# Reviewing a minibinder against a Bacillota SirA family protein

The binder covers a mostly helical surface on a SirA family protein from Bacillota, where hydrophobic side chains lie among lysines, an arginine and other polar groups. The starting design, a 93-residue minibinder, meets it mainly through helices 2 and 3.

Target sequence: MKRIDTCGMSCPQPVLMTKKSLEENPEGLDIIVDNNTAKGNVERFLKSAGYKTAVREEDDTFLIEARK

Starting design: QSFFARLFANFLSEEAARELEAIMRGLIQHYVEEESEESLEEFLELLVRFMKYFILDENPEASEAEVERFLERNREAIYREIERLIREARRRQ

All structures and effects on binding here are computed judgments about a modelled interface, not measurements. Each round changes the reference, meaning the best design so far, and swaps carry forward only when their variant becomes the new reference.

## 1. Positions 27 and 57

With L to R at position 27 and D to Q at position 57 applied, predicted binding is sharply reduced. In the reference, L27 lies against target V15, L16, K19 and F45, while D57 forms a salt bridge with target R44. The variant cannot be placed reliably. Putting charge into a hydrophobic patch and neutralizing a salt bridge could each contribute.

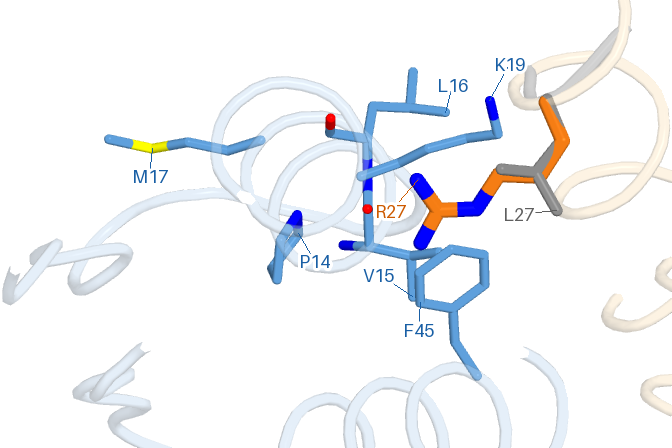
L to R at position 27, overlaid on the reference's placement near target V15, L16, K19 and F45, with the old side chain gray, the new one orange and target residues blue. These views use one predicted model apiece and draw its polar contacts as dashes; some don't hold up in repeat predictions, and the text doesn't count them.

## 2. Position 49

With R to S at position 49 in place, predicted binding falls steeply. Binder R49 rests against target S48 and hydrogen-bonds to its backbone. Serine is probably too short to do the same, though the variant's placement is too uncertain to tell.

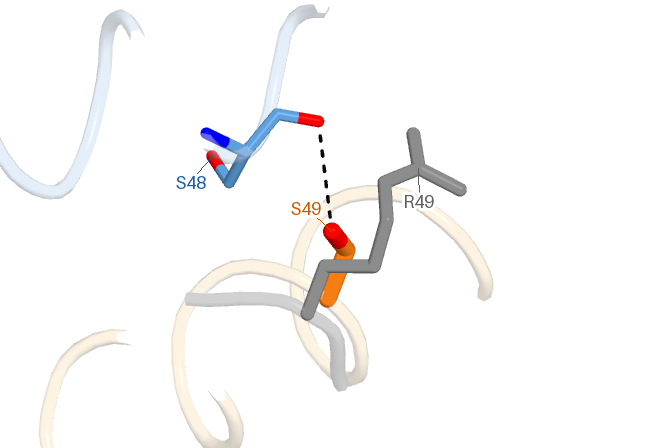
R to S at position 49, with target S48.

## 3. Position 38

For the binder carrying E to I at position 38, modelled association is disfavored relative to the reference. E38, in a binder loop, forms a salt bridge with target K19. Isoleucine has no charge to offer the lysine, a plausible cause, and no dependable binding arrangement emerges.

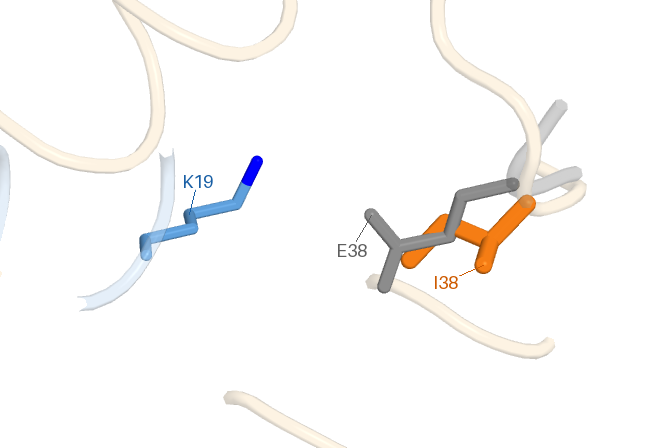
E to I at position 38, with target K19.

## 4. Position 57

Against the target, D to N at position 57 makes for a much worse predicted binder. Asparagine keeps roughly the shape of aspartate but lacks the charge that pairs with target R44. The complex becomes uncertain, suggesting that this charge matters even with binder L27 intact.

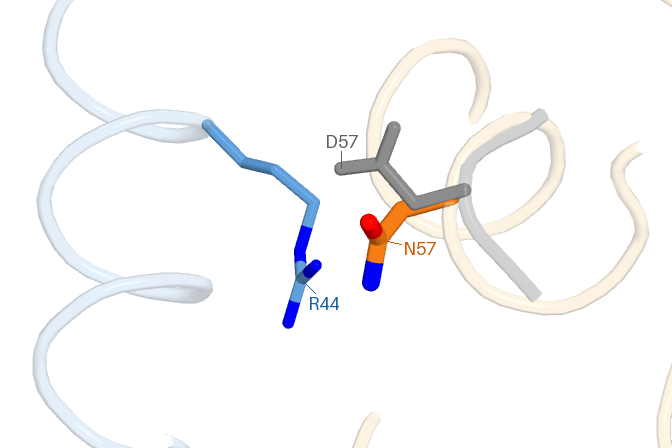
D to N at position 57, overlaid on the reference's placement beside target R44.

## 5. Position 43

With F to M at position 43 applied, binding is expected to be reduced. F43, in binder helix 3, only grazes target K19, and methionine makes no lasting contact. Elsewhere, binder I23 leaves target V15, and the backbone of binder F50 loses its hydrogen bond to target S48. The ring may support the interface indirectly, through the binder's own packing.

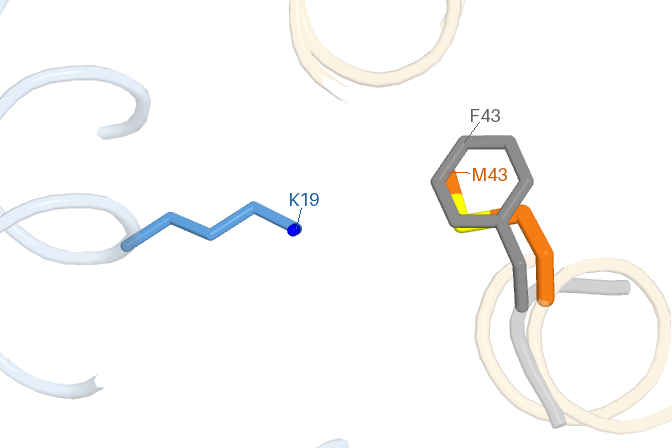
F to M at position 43, with target K19.

## 6. Positions 23 and 30

With I to V at position 23 and H to Y at position 30 in place, predicted binding rises greatly, and this variant becomes the reference. The smaller valine keeps target V15 and N41 but gives up C11 and P12. Tyrosine, like histidine, lies along target K19, K20 and E23 and hydrogen-bonds to that glutamate.

Binder F50 now reaches target N41, while binder L27 and L46 lose target K19 and S48, respectively. Helix 2 may sit more comfortably, but neither swap can be credited alone.

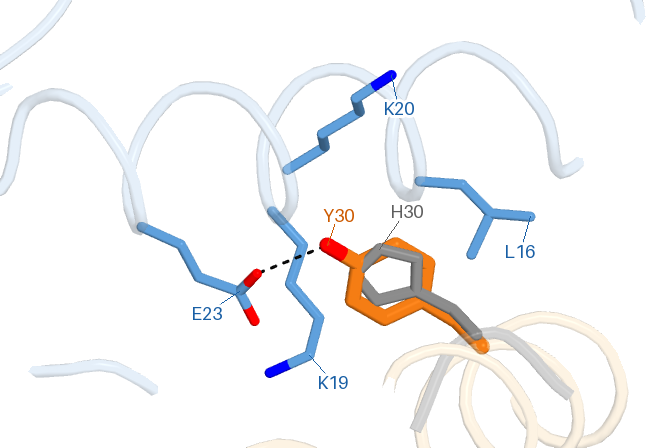
H to Y at position 30, with target L16, K19, K20 and E23.

## 7. Position 15

For the binder carrying E to G at position 15, predicted association is favored over the reference, which it replaces. Neither side chain holds a contact with the target from this spot in helix 2. Glycine usually destabilizes helices, and the contacts leave the gain unexplained.

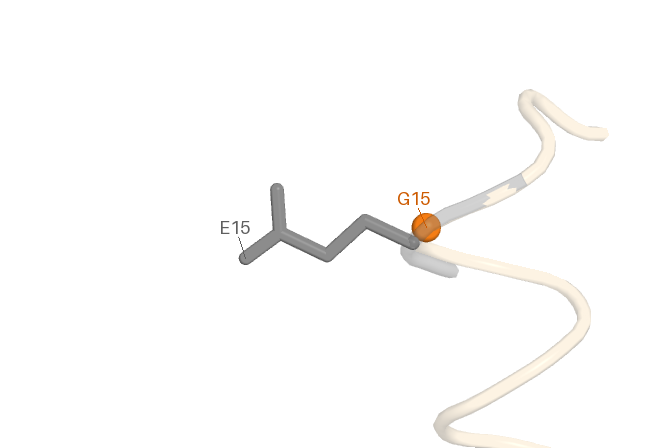
E to G at position 15, with no target residue near enough to draw.

## 8. Position 38

Against the target, E to D at position 38 makes for a far worse binder in the prediction. The salt bridge to target K19 survives, but binder V23 and F50 both lose target N41, while binder L46 regains target S48. The shorter acid may shift the binder to reach its partner, though it is unclear why this costs so much when the charge is kept.

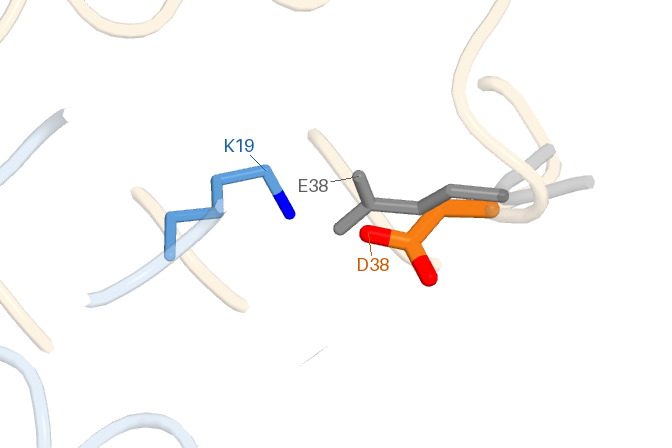
E to D at position 38, with target K19.

## 9. Positions 19 and 38

With E to I at position 19 and E to L at position 38 applied, modelled binding is reduced. In the reference, binder E19 hydrogen-bonds to target N41 and forms a salt bridge with target R44. Isoleucine leans on target T37 instead, while leucine at 38 merely brushes target K19. The nonpolar contacts apparently do not repay the lost polar ones, though the swaps' shares cannot be separated.

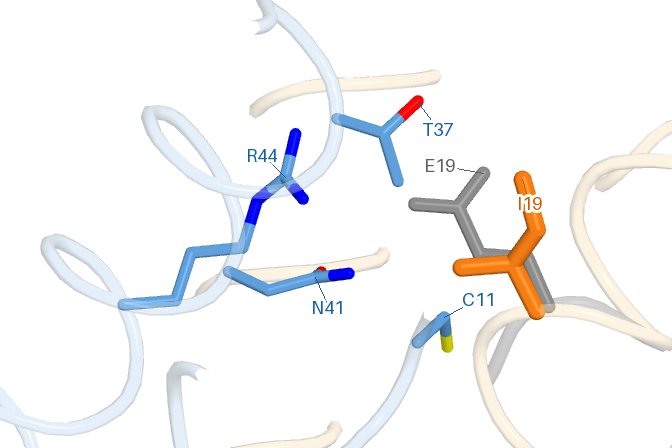
E to I at position 19, with target C11, T37, N41 and R44.

## 10. Positions 50 and 58

With F to R at position 50 and E to D at position 58 in place, expected binding drops sharply. Binder F50 nestles against target N41, R44 and F45, whereas binder E58 only skims target R44. The variant has no trustworthy placement. A positive charge beside the target's arginine is a likely problem, but the shortened acid may also contribute.

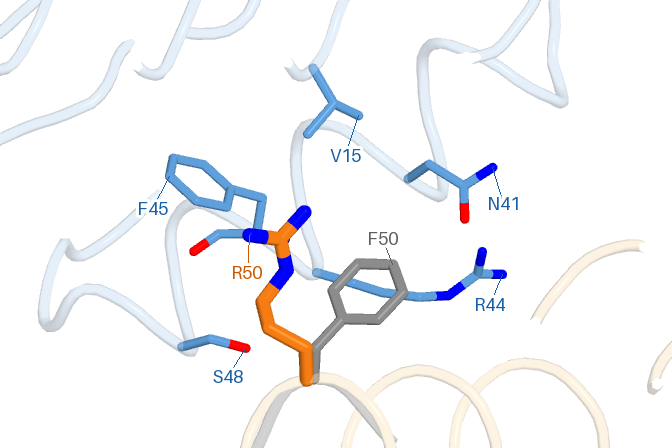
F to R at position 50, overlaid on the reference's placement near target V15, N41, R44, F45 and S48.

## 11. Position 46

For the binder carrying L to V at position 46, computed association is strongly disfavored relative to the reference. Leucine extends from helix 3 onto target F45 and A49, while valine makes only glancing contact with target F45 and S48. This hydrophobic patch seems to need the longer side chain.

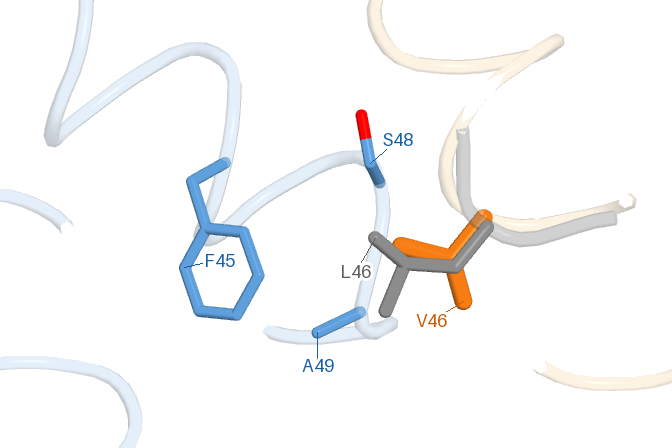
L to V at position 46, with target F45, S48 and A49.

## 12. Position 49

Against the target, R to E at position 49 makes for a much poorer predicted binder. Glutamate still rests on target S48, as binder L46 now does too. However, arginine's hydrogen bond to the target backbone gives way to one from the binder's backbone. Together with round 2, this suggests a need for a long side chain that donates hydrogen bonds.

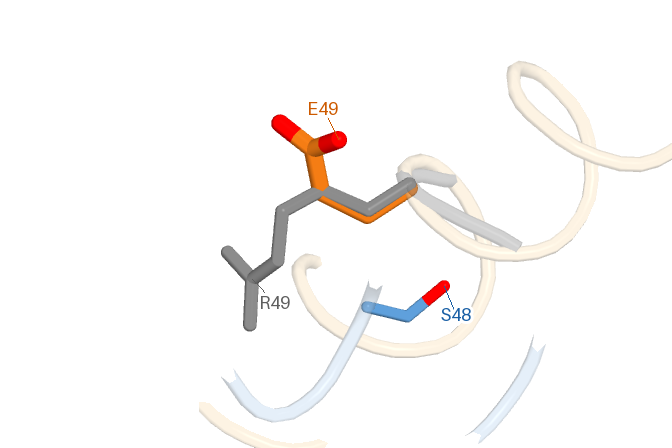
R to E at position 49, with target S48.

## 13. Position 26

With G to L at position 26 applied, predicted binding is greatly reduced. Glycine in helix 2 scarcely meets target P12 and L16, while leucine presses on these and on target Q13. Binder Y30 gains target L16, but binder L27 loses it and binder F50 loses target N41. The added bulk probably displaces more useful packing.

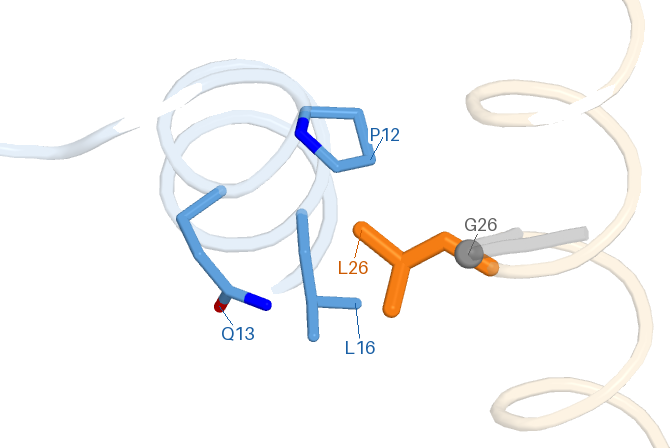
G to L at position 26, with target P12, Q13 and L16.

## 14. Positions 27 and 50

With L to Y at position 27 and F to M at position 50 in place, modelled binding falls a long way. Both original binder residues lie against target F45, and the variant settles into no convincing arrangement. Tyrosine may crowd target V15 and L16, and methionine lacks a flat ring. Either could be responsible.

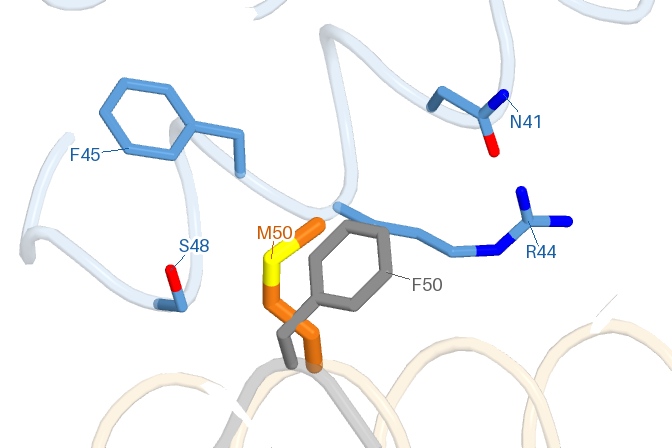
F to M at position 50, with target N41, R44, F45 and S48.

## 15. Position 19

For the binder carrying E to K at position 19, predicted association is heavily disfavored relative to the reference. The hydrogen bond to target N41 and the salt bridge to target R44 vanish, leaving faint contact with target C11 and T37. As in round 9, losing the acid probably hurts, and lysine may also repel the arginine.

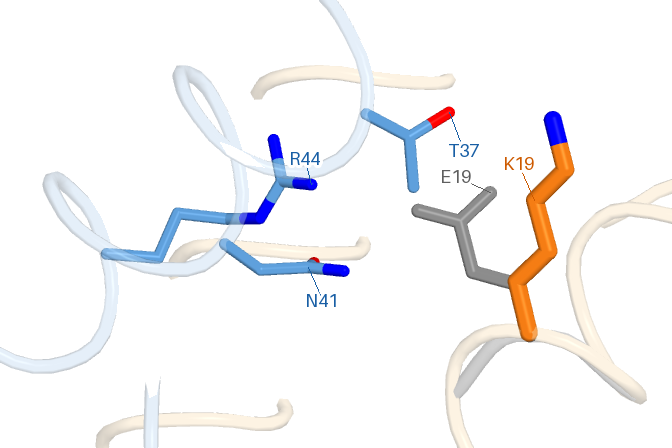
E to K at position 19, with target T37, N41 and R44.

## 16. Position 50

Against the target, F to V at position 50 makes for a far weaker predicted binder. The backbone hydrogen bond to target S48 remains, but packing against target N41, R44 and F45 disappears. Binder E19 also loses target N41 and binder V23 loses target V15, despite new contacts from binder L46 and R49 to target S48. This lone swap suggests that the ring anchors the interface.

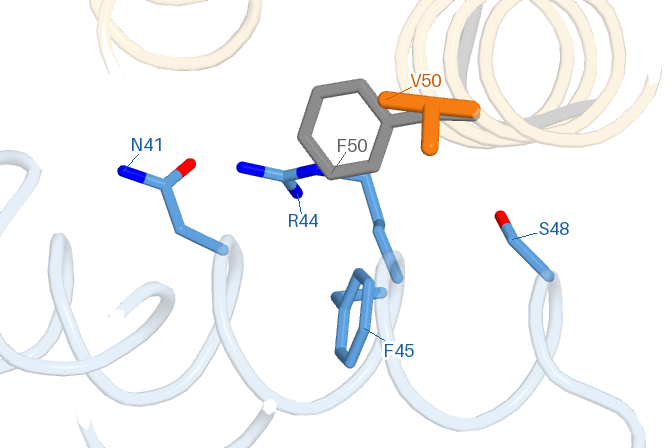
F to V at position 50, with target N41, R44, F45 and S48.

## 17. Position 53

With Y to N at position 53 applied, predicted binding is enhanced, and the variant becomes the reference. Tyrosine in helix 3 spreads over target R44, K47 and S48. Asparagine stays against R44, lets go of K47 and hydrogen-bonds to S48. On this polar stretch, a well-placed hydrogen bond may be worth more than bulk.

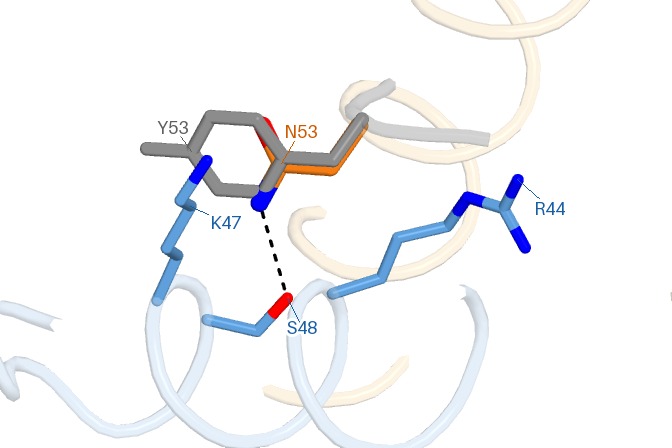
Y to N at position 53, with target R44, K47 and S48.

## What this target wants

The best design comes from round 17 and carries G15, V23, Y30 and N53. Its interface is modelled with confidence, and it is predicted to bind far better than the start.

Final design: QSFFARLFANFLSEGAARELEAVMRGLIQYYVEEESEESLEEFLELLVRFMKNFILDENPEASEAEVERFLERNREAIYREIERLIREARRRQ

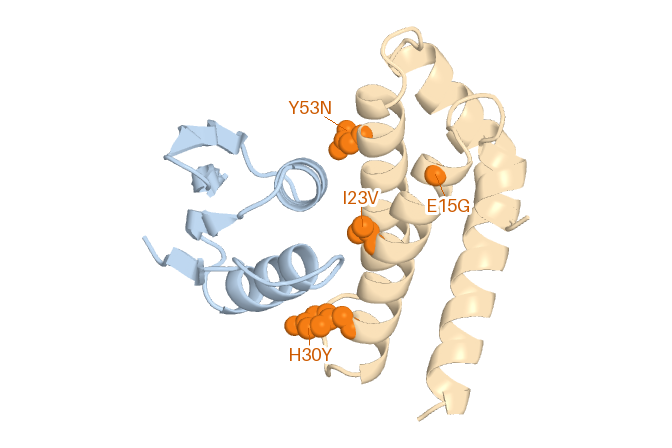
The whole final complex, with the target pale blue, the binder pale orange and side chains that differ from the start as orange spheres.

The predictions favor a hydrophobic center fitted to target V15, L16, F45 and A49: leucine's reach at binder position 46, phenylalanine at 50, and probably leucine at 27, which changes only in paired swaps. Binder V23 and Y30 are favored as a pair, with the tyrosine hydrogen-bonding to target E23.

Around that center, they favor acids facing the target's positive charges: binder E38 for target K19, and binder D57 for target R44. In the final model, binder F54 also rests on R44 and binder E58 forms a salt bridge with it, though neither is varied alone. Hydrogen bonds suit the remaining polar sites, with binder E19 meeting target N41 and binder R49 and N53 meeting target S48. Glycine at binder position 15 is favored for reasons the contacts do not reveal.

The predictions argue against removing the acids at binder positions 19, 38 and 57, shortening the one at 38, or replacing R49 with a short or acidic residue. They also discourage shrinking binder L46 or F50, adding bulk at G26, and trading F43 for methionine, even though it makes almost no contact with the target.